# Redesigning a nanobody against a Spiroplasma PPC domain-containing protein

The target is a PPC domain-containing protein from Spiroplasma, and the binder is a nanobody.

Target sequence: MEIKERSNRILLIMNSGENIKAILNDVVFQYGIIEATIYGFGYCKEIEWGTLEKEDPIFYKKNFLKKTAIISSFNGSITDRNIHVHMSGIGTNNFIFSGHFISAISGENFSVTLDILKTE

Starting nanobody sequence: QVQLVESGGGLVQPGGSLRLSCAASGSGSRLEFAGWYRQAPGEQRESVASMNVRGNTRYADSVKGRFTISRDNAKNTVALQMNSLKPEDTAVYYCHAFVRPRGVISLYWGQGTQVTVSS

Predicted starting complex, target first:
């Protein structure tokens, strides 16, 4: 992975085979990120996501795909140092999925931008 | 090219101690973020301890109070002091660091060192 820094923005360019959730946690800790917006896209080799199962309280059913997928959107925020991302993607045979991001292994051309919100 | 090399693993009895060390070498190998991950057989790799560029530390709940991460910037090393070791701490331990070899931060992993806690 490479990190490109530009003012309040950080671009993460991931290599294939990297743990996306673990990297995001390490980057939040490295840069002391309290608040930010997250957006990204690329391929993944495997992905775990939640879909809504209950509304009160909100409860997710976990889903897992161990195949290459296109991640068309990877959108979220960091608030109080906590990462919260929703994503959408498409696998083989036009399998479309969307939901709460739990974890993934990067594939080709996976990148994430963090737009850090300054407190001052 | 930057290399991370772990040392200090081995076999130890429960309640014992080990000190792991990770040396970074190569042009532009100054450590910024550094930390330790571990992987037990059949499990996913998990974060154990890390230190950011400001010297702040973070520990997994399972190791708090028993493990201490430290860094020597002059020697370009990161160390993990592991006390009160338990059989559950048995794993391959990996050094992991952000390094800026050409003004761009890159992520590196060491080869791993085995820690075995057994009677």
């Amino acid at each position: 992975m490479e990190i490109k820094e530009r003012s309040n923005r950080i671009l993460l360019i991931m290599n294939s085979g990297e743990n996306i959730k673990a990297i995001l946690n390490d980057v939040v800790f490295q840069y002391g990120i309290i608040e930010a917006t997250i957006y990204g896209f690329g391929y993944c080799k495997e992905i775990e996501w939640g879909t809504l199962e209950k509304e009160d309280p909100i409860f997710y059913k976990k889903n897992f795909l161990k195949k290459t997928a296109i991640i068309s959107s990877f959108n979220g925020s960091i608030t109080d140092r906590n990462i919260h991302v929703h994503m959408s993607g498409i696998g083989t045979n036009n399998f479309i999925f969307s939901g709460h991001f739990i974890s993934a292994i990067s594939g080709e051309n996976f990148s994430v931008t963090l737009d850090i919100l300054k407190t001052e | 090219q930057v290399q991370l090399v772990e040392s200090g693993g081995g076999l130890v009895q429960p309640g014992g101690s080990l000190r792991l060390s990770c040396a970074a070498s190569g042009s532009g190998s100054r450590l910024e973020f550094a930390g330790w991950y571990r992987q037990a057989p059949g499990e996913q790799r998990e974060s154990v301890a890390s230190m950011n560029v400001r010297g702040n530390t973070r520990y997994a709940d399972s190791v708090k109070g028993r493990f201490t991460i430290s860094r020597d910037n002059a020697k370009n090393t990161v160390a993990l002091q592991m006390n009160s070791l338990k059989p559950e701490d048995t794993a391959v331990y990996y050094c992991h660091a952000f390094v800026r070899p050409r003004g761009v931060i890159s992520l590196y992993w060491g080869q791993g060192t085995q820690v075995t806690v057994s009677s």

Structures and outcomes alike are computed: the effect of each swap was inferred from how well a structure prediction model rated the interface, and nothing here was measured, so whether any of these designs binds is unknown.

Step 1. The swap R58L, in CDR2, replaced a long, positively charged side chain with a shorter greasy one. It ranked far lower in silico than the starting design, which remained the best design so far. Arg58 had been modelled in a salt bridge with the target's Asp26, with a side-chain hydrogen bond to the backbone of Asn25 and packing against Phe29. With Leu58 the model no longer placed the nanobody with any confidence, so there are no new contacts to compare. Leucine cannot pair with an acid, which may have contributed in this starting background, but that alone does not explain losing the whole pose.

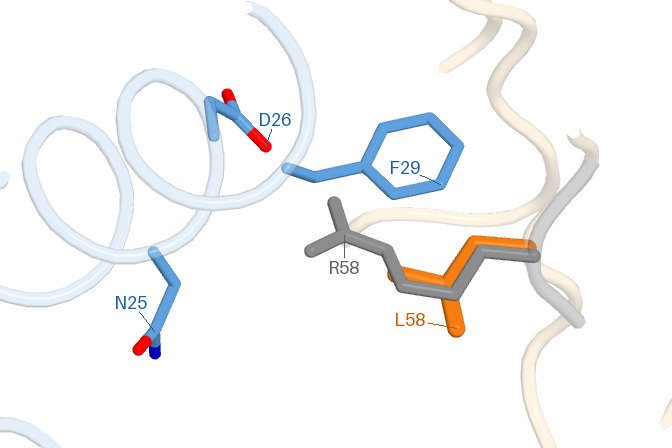
Close-up of R58L with the target's Asn25, Asp26 and Phe29; the old side chain is gray, the new one orange and the target's residues blue. Only one of the repeated predictions is pictured each time, with dashes for its possible hydrogen bonds; the description keeps to bonds found in a majority of the models.

Step 2. V53S, also in CDR2, exchanged a small greasy side chain for a small polar one. The swap outperformed the starting design in silico and became the best design so far. Val53 had packed on the target's Gln30 while its backbone hydrogen-bonded to the same residue. Ser53 kept that backbone bond and added another from its side chain. The likely reason is a match of polarity: serine's hydroxyl can hydrogen-bond with glutamine's amide, and valine's side chain cannot.

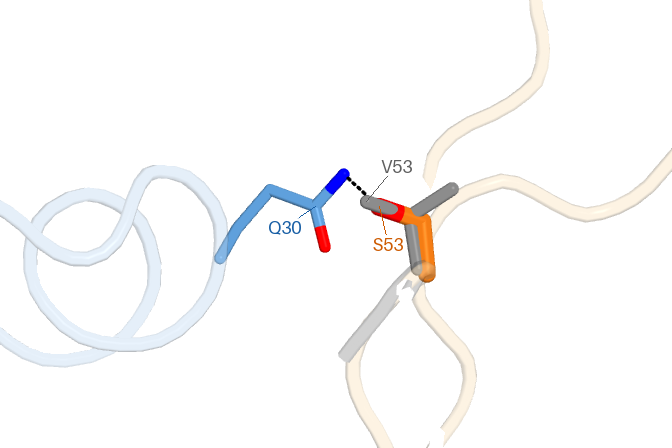
Close-up of V53S beside the target's Gln30.

Step 3. V104R put a long, positive side chain in CDR3 where a small greasy one had been. It ranked level with the best design so far, which was kept unchanged. Val104 had packed on the target's Glu2. Arg104 formed a salt bridge with Glu2 instead, but it also came close to Lys4, which carries the same positive charge. The attraction to one neighbor may have been partly offset by repulsion from the other.

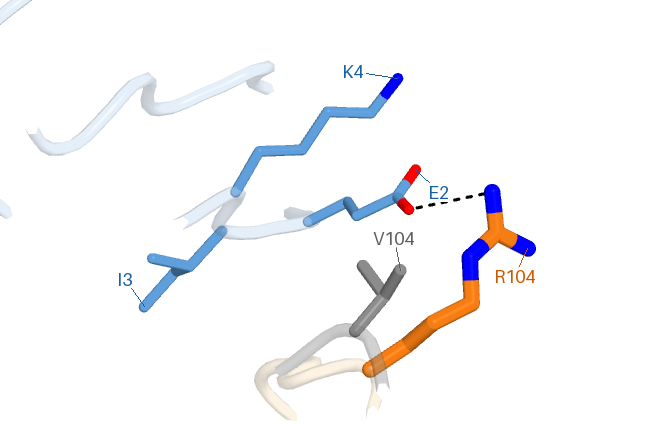
Close-up of V104R with the target's Glu2, Ile3 and Lys4.

Step 4. F98P, in CDR3, traded a large aromatic side chain for a compact ring. The variant ranked far lower in silico, and Phe98 stayed. In the best design so far, Phe98 packed against Met1, Val27 and Gln30 of the target, joining its first residue to its helical surface. With Pro98 the model found no placement it could trust. Proline is too small to fill the space that phenylalanine occupied, and this loss of bulk probably mattered.

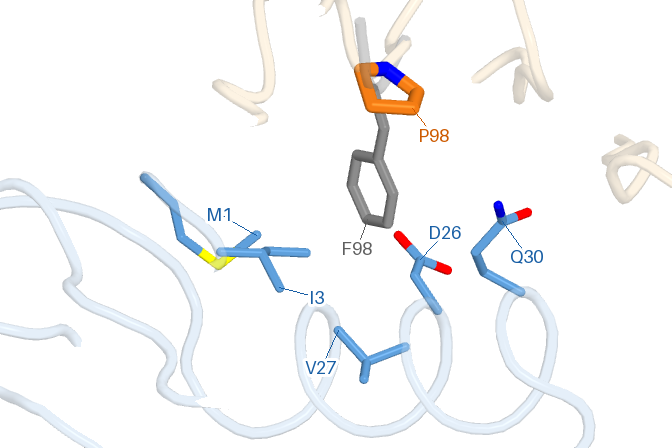
Close-up of F98P, with the variant laid onto the earlier design's pose, near the target's Met1, Ile3, Asp26, Val27 and Gln30.

Step 5. Two CDR2 swaps were made together, S50P and N52H. The pair underperformed by a wide margin in silico, and neither was carried forward. Ser50 had only grazed the target's Phe29. Asn52 had done more, packing on Phe29 and Gln30 while its side chain hydrogen-bonded to the backbone of Phe29. The double variant gave no reliable pose. Losing the compact amide of Asn52 is a plausible cause, but proline at position 50 could equally be responsible, and nothing here separates them.

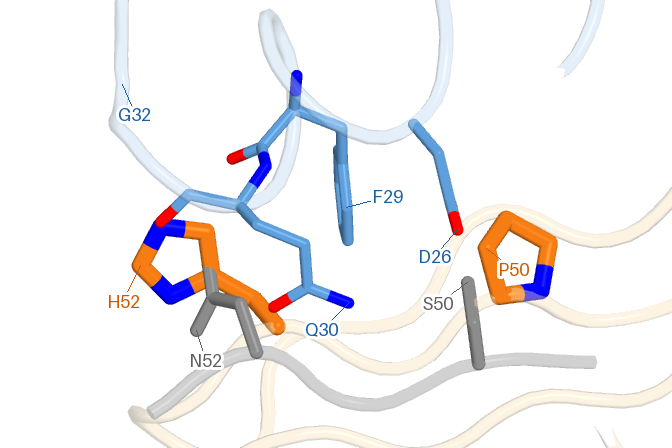
Close-up of S50P and N52H with the target's Asp26, Phe29, Gln30 and Gly32.

Step 6. N56E, again in CDR2, turned a neutral amide into a negatively charged acid of similar shape. The design ranked about the same as before, so Asn56 was retained. Both side chains packed on the target's Phe29, and no new partner appeared for the added charge. An uncharged aromatic ring offers a carboxylate no salt bridge, which may be why the swap brought no predicted gain.

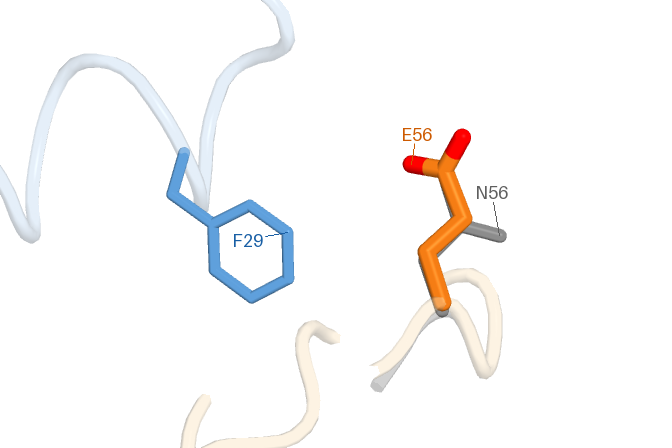
Close-up of N56E against the target's Phe29.

Step 7. F33W, in CDR1, replaced one aromatic side chain with a bulkier one. It ranked far lower in silico, and the best design so far kept Phe33. The direct contacts hardly explain this: phenylalanine and tryptophan were both modelled packing on the target's Asp26, Phe29 and Gln30. The recorded loss was nearby, where the side chain of Ser53 no longer hydrogen-bonded to Gln30. Tryptophan's extra size may have disturbed the fit around that glutamine, though this is a tentative reading of a large drop.

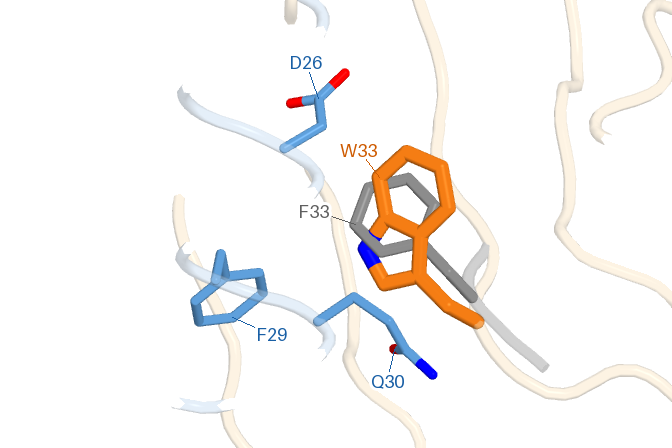
Close-up of F33W with the target's Asp26, Phe29 and Gln30.

Step 8. P101W, in CDR3, put a large aromatic side chain in place of a compact ring. The swap ranked far higher in silico and became the best design so far, now carrying Ser53 and Trp101. Neither Pro101 nor Trp101 held a steady contact with the target, so the contacts do not account for the improvement. Tryptophan might help by steadying the nanobody's own CDR3 loop, but that is a guess.

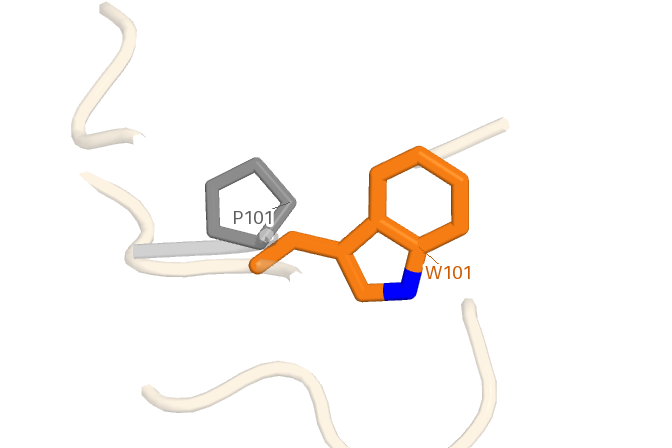
Close-up of P101W, where no target residue is close enough to be drawn.

Step 9. E32L, in CDR1, replaced an acid with a greasy side chain of moderate size. Its rank was essentially unchanged, and Glu32 was kept. Both residues merely skimmed the target's Gln30. Next door, the backbone of Phe33 gained a hydrogen bond to Gln30, with no matching rise in rank. Position 32 seems to lie at the edge of the interface, where losing a charge costs little.

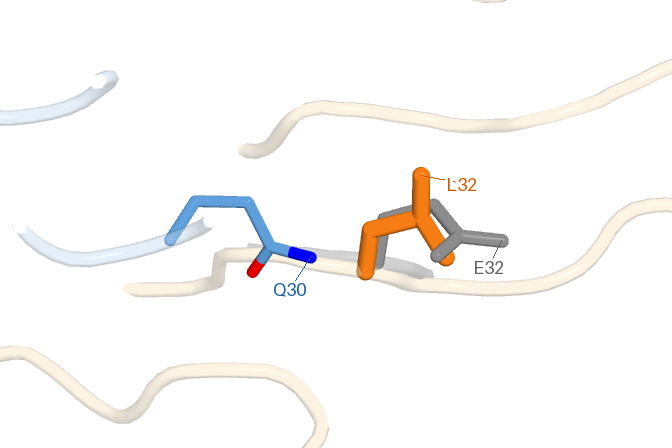
Close-up of E32L near the target's Gln30.

Step 10. S106Y, in CDR3, replaced a small polar side chain with a large aromatic one. This variant ranked lower in silico, so Ser106 remained. Serine had lightly touched the target's Met1 and Glu2, whereas Tyr106 packed properly on Glu2. Elsewhere, the side chain of Arg54 gained a hydrogen bond to the backbone of Phe29. The contacts therefore look richer, not poorer, and do not explain the decline. One possibility is that a bulky, uncharged ring is a poor partner for an acid such as Glu2.

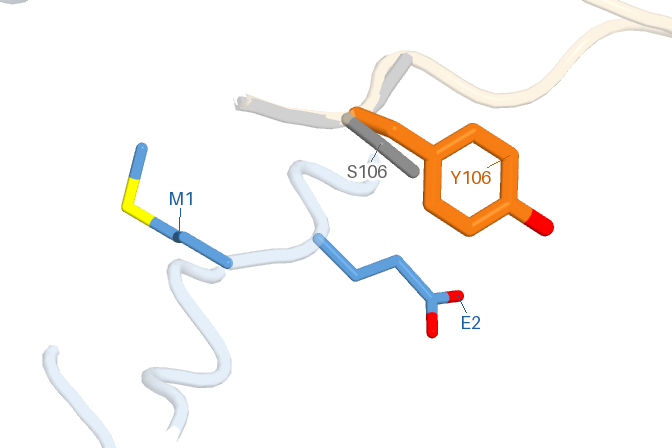
Close-up of S106Y with the target's Met1 and Glu2.

Step 11. V104R returned, this time together with S106K, so that CDR3 gained two positive side chains. The pair outperformed the best design so far in silico and replaced it. Arg104 exchanged valine's packing for a salt bridge with the target's Glu2, and Lys106 packed on the same residue, which Ser106 had only brushed. The backbone of Phe33 also gained a hydrogen bond to Gln30, and the side chain of Arg54 gained one to the backbone of Phe29. Positive charge beside an acid is the likely benefit. Arg104 alone had ranked level in an earlier background, but Lys106 was not tried alone, so the credit stays with the pair.

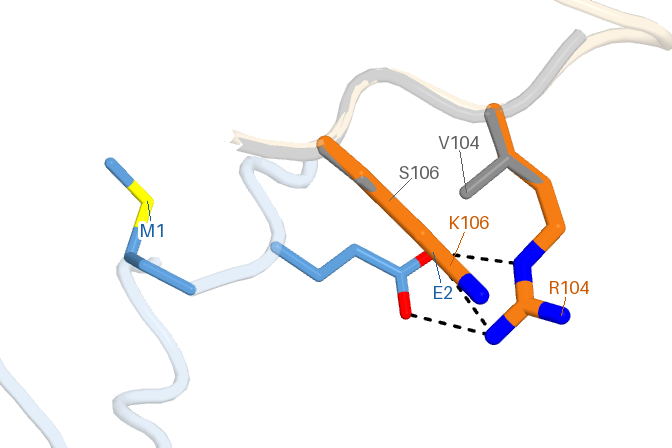
Close-up of V104R and S106K around the target's Met1 and Glu2.

Step 12. E32I brought another greasy side chain to position 32 in CDR1. It neither outperformed nor underperformed the best design so far, which was left as it was. Ile32 packed on the target's Gln30, where Glu32 had made only slight contact. Against that, the backbone of Phe33 lost its hydrogen bond to Gln30, and the side chain of Arg54 lost its bonds to the backbones of Phe29 and Gln30. The added greasy contact and the lost polar ones may roughly cancel.

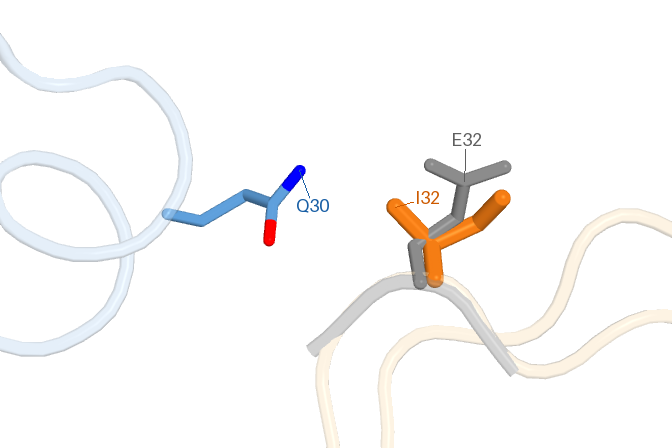
Close-up of E32I beside the target's Gln30.

Step 13. R54T, in CDR2, shortened a long, charged side chain to a small polar one. The rank held steady, and Arg54 was retained. Arginine's side chain had hydrogen-bonded to the backbones of the target's Phe29 and Gln30, while Thr54 made no lasting contact. Threonine is probably too short to reach them. That the loss went unpunished suggests these bonds add little to the predicted ranking.

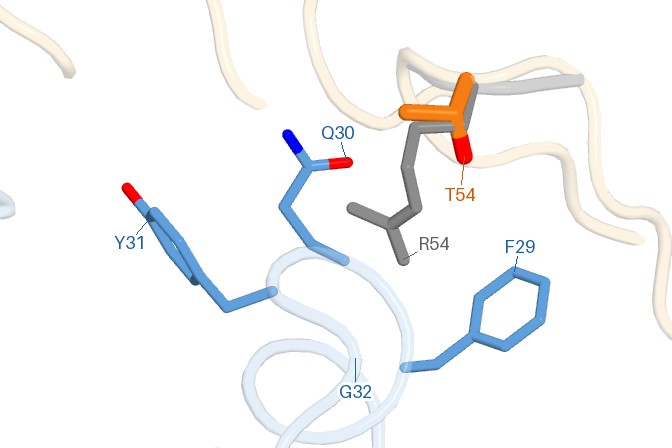
Close-up of R54T with the target's Phe29, Gln30, Tyr31 and Gly32.

Step 14. R58Y revisited the CDR2 position from the first step, now exchanging arginine for an aromatic side chain. It ranked on a par with the best design so far, which kept Arg58. The salt bridge with the target's Asp26 and the side-chain bond to the backbone of Asn25 both disappeared, as did the bond from Phe33's backbone to Gln30. Packing on Phe29 survived. Contact between the two aromatic rings may make up for the missing charge pair.

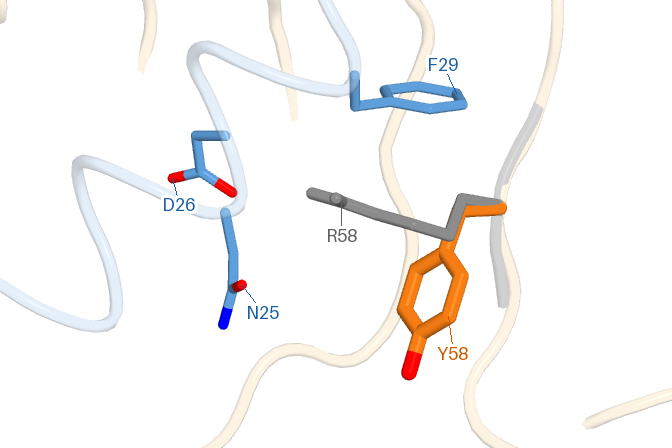
Close-up of R58Y with the target's Asn25, Asp26 and Phe29.

Step 15. R58I tested a branched greasy side chain at the same CDR2 position. Again the rank barely moved, and arginine was kept. Ile58 still packed on the target's Phe29 but gave up the polar links to Asn25 and Asp26. His96 in CDR3 lost its hydrogen bond to Asp26 as well. Greasy contact with Phe29 may be enough to hold this position in the current background, even though the closely related leucine had fared so badly in the starting one.

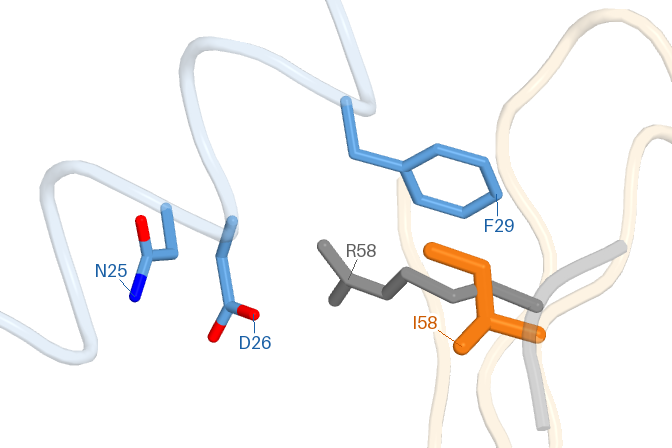
Close-up of R58I with the target's Asn25, Asp26 and Phe29.

Step 16. F33Q, in CDR1, replaced an aromatic side chain with a flexible polar one. The design ranked about level, and Phe33 stayed in place. Gln33 still packed on the target's Asp26, Phe29 and Gln30 and kept its backbone hydrogen bond to Gln30, while its side chain added a bond to that residue's backbone. Nearby, Ser50 now packed on Phe29 and His96 on Asp26. The new polar contact may compensate for the lost ring, so an aromatic side chain does not appear essential here.

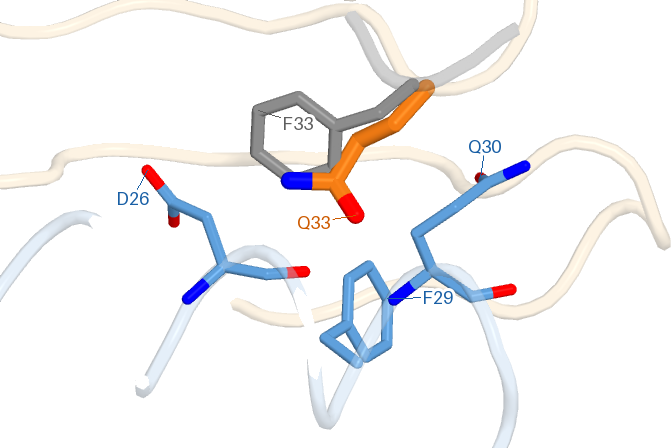
Close-up of F33Q with the target's Asp26, Phe29 and Gln30.

Step 17. R58M placed a long, flexible, uncharged side chain at position 58 in CDR2. It matched the best design so far in rank without passing it, so Arg58 was kept. Met58 packed on the target's Phe29, but the salt bridge with Asp26 and the bond to Asn25's backbone were gone. As with tyrosine and isoleucine, retained contact with Phe29 is the likeliest reason the rank held.

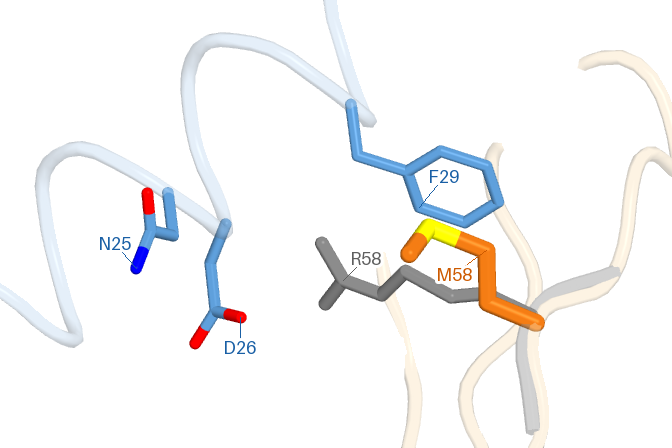
Close-up of R58M with the target's Asn25, Asp26 and Phe29.

The overall best was the design from step 11, which carries V53S, P101W, V104R and S106K. It ranked far higher in silico than the starting nanobody, with a confidently predicted interface.

Final nanobody sequence: QVQLVESGGGLVQPGGSLRLSCAASGSGSRLEFAGWYRQAPGEQRESVASMNSRGNTRYADSVKGRFTISRDNAKNTVALQMNSLKPEDTAVYYCHAFVRWRGRIKLYWGQGTQVTVSS

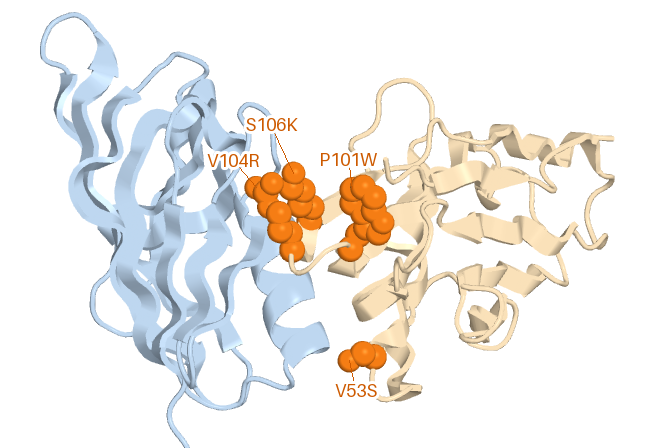
The whole final complex, with the target in pale blue, the binder in pale orange and the side chains that differ from the start shown as orange spheres.

**What this target wants from a binder**

The predictions favor a nanobody that covers the target's helical surface around Asp26, Phe29 and Gln30 while CDR3 runs along its first few residues, from Met1 to Glu5.

Against the helical surface, they favor a large aromatic side chain at position 98; proline there was heavily penalized. Position 33 accepted phenylalanine or glutamine but not the bulkier tryptophan. Serine suits position 53, where it can hydrogen-bond with Gln30. At position 58, arginine, tyrosine, isoleucine and methionine ranked alike in the later background, all touching Phe29. Leucine failed in the starting background and was not retested, so the charge looks optional but the warning about leucine stands.

Along the first residues, the predictions favor positive side chains at positions 104 and 106, near Glu2. That support belongs to the pair, since arginine at 104 alone changed nothing, and tyrosine at 106 ranked lower. Tryptophan at position 101 is strongly favored for reasons the contacts do not show.

Positions 32, 54 and 56 tolerated every swap tried and look like poor places to seek large gains. Changing 50 and 52 together to proline and histidine is best avoided, though which of them did the harm is unknown. Tyr37, His96, Arg100, Ile105 and Leu107 also make modelled contacts but were never varied, so keeping them is the cautious choice, not a tested one.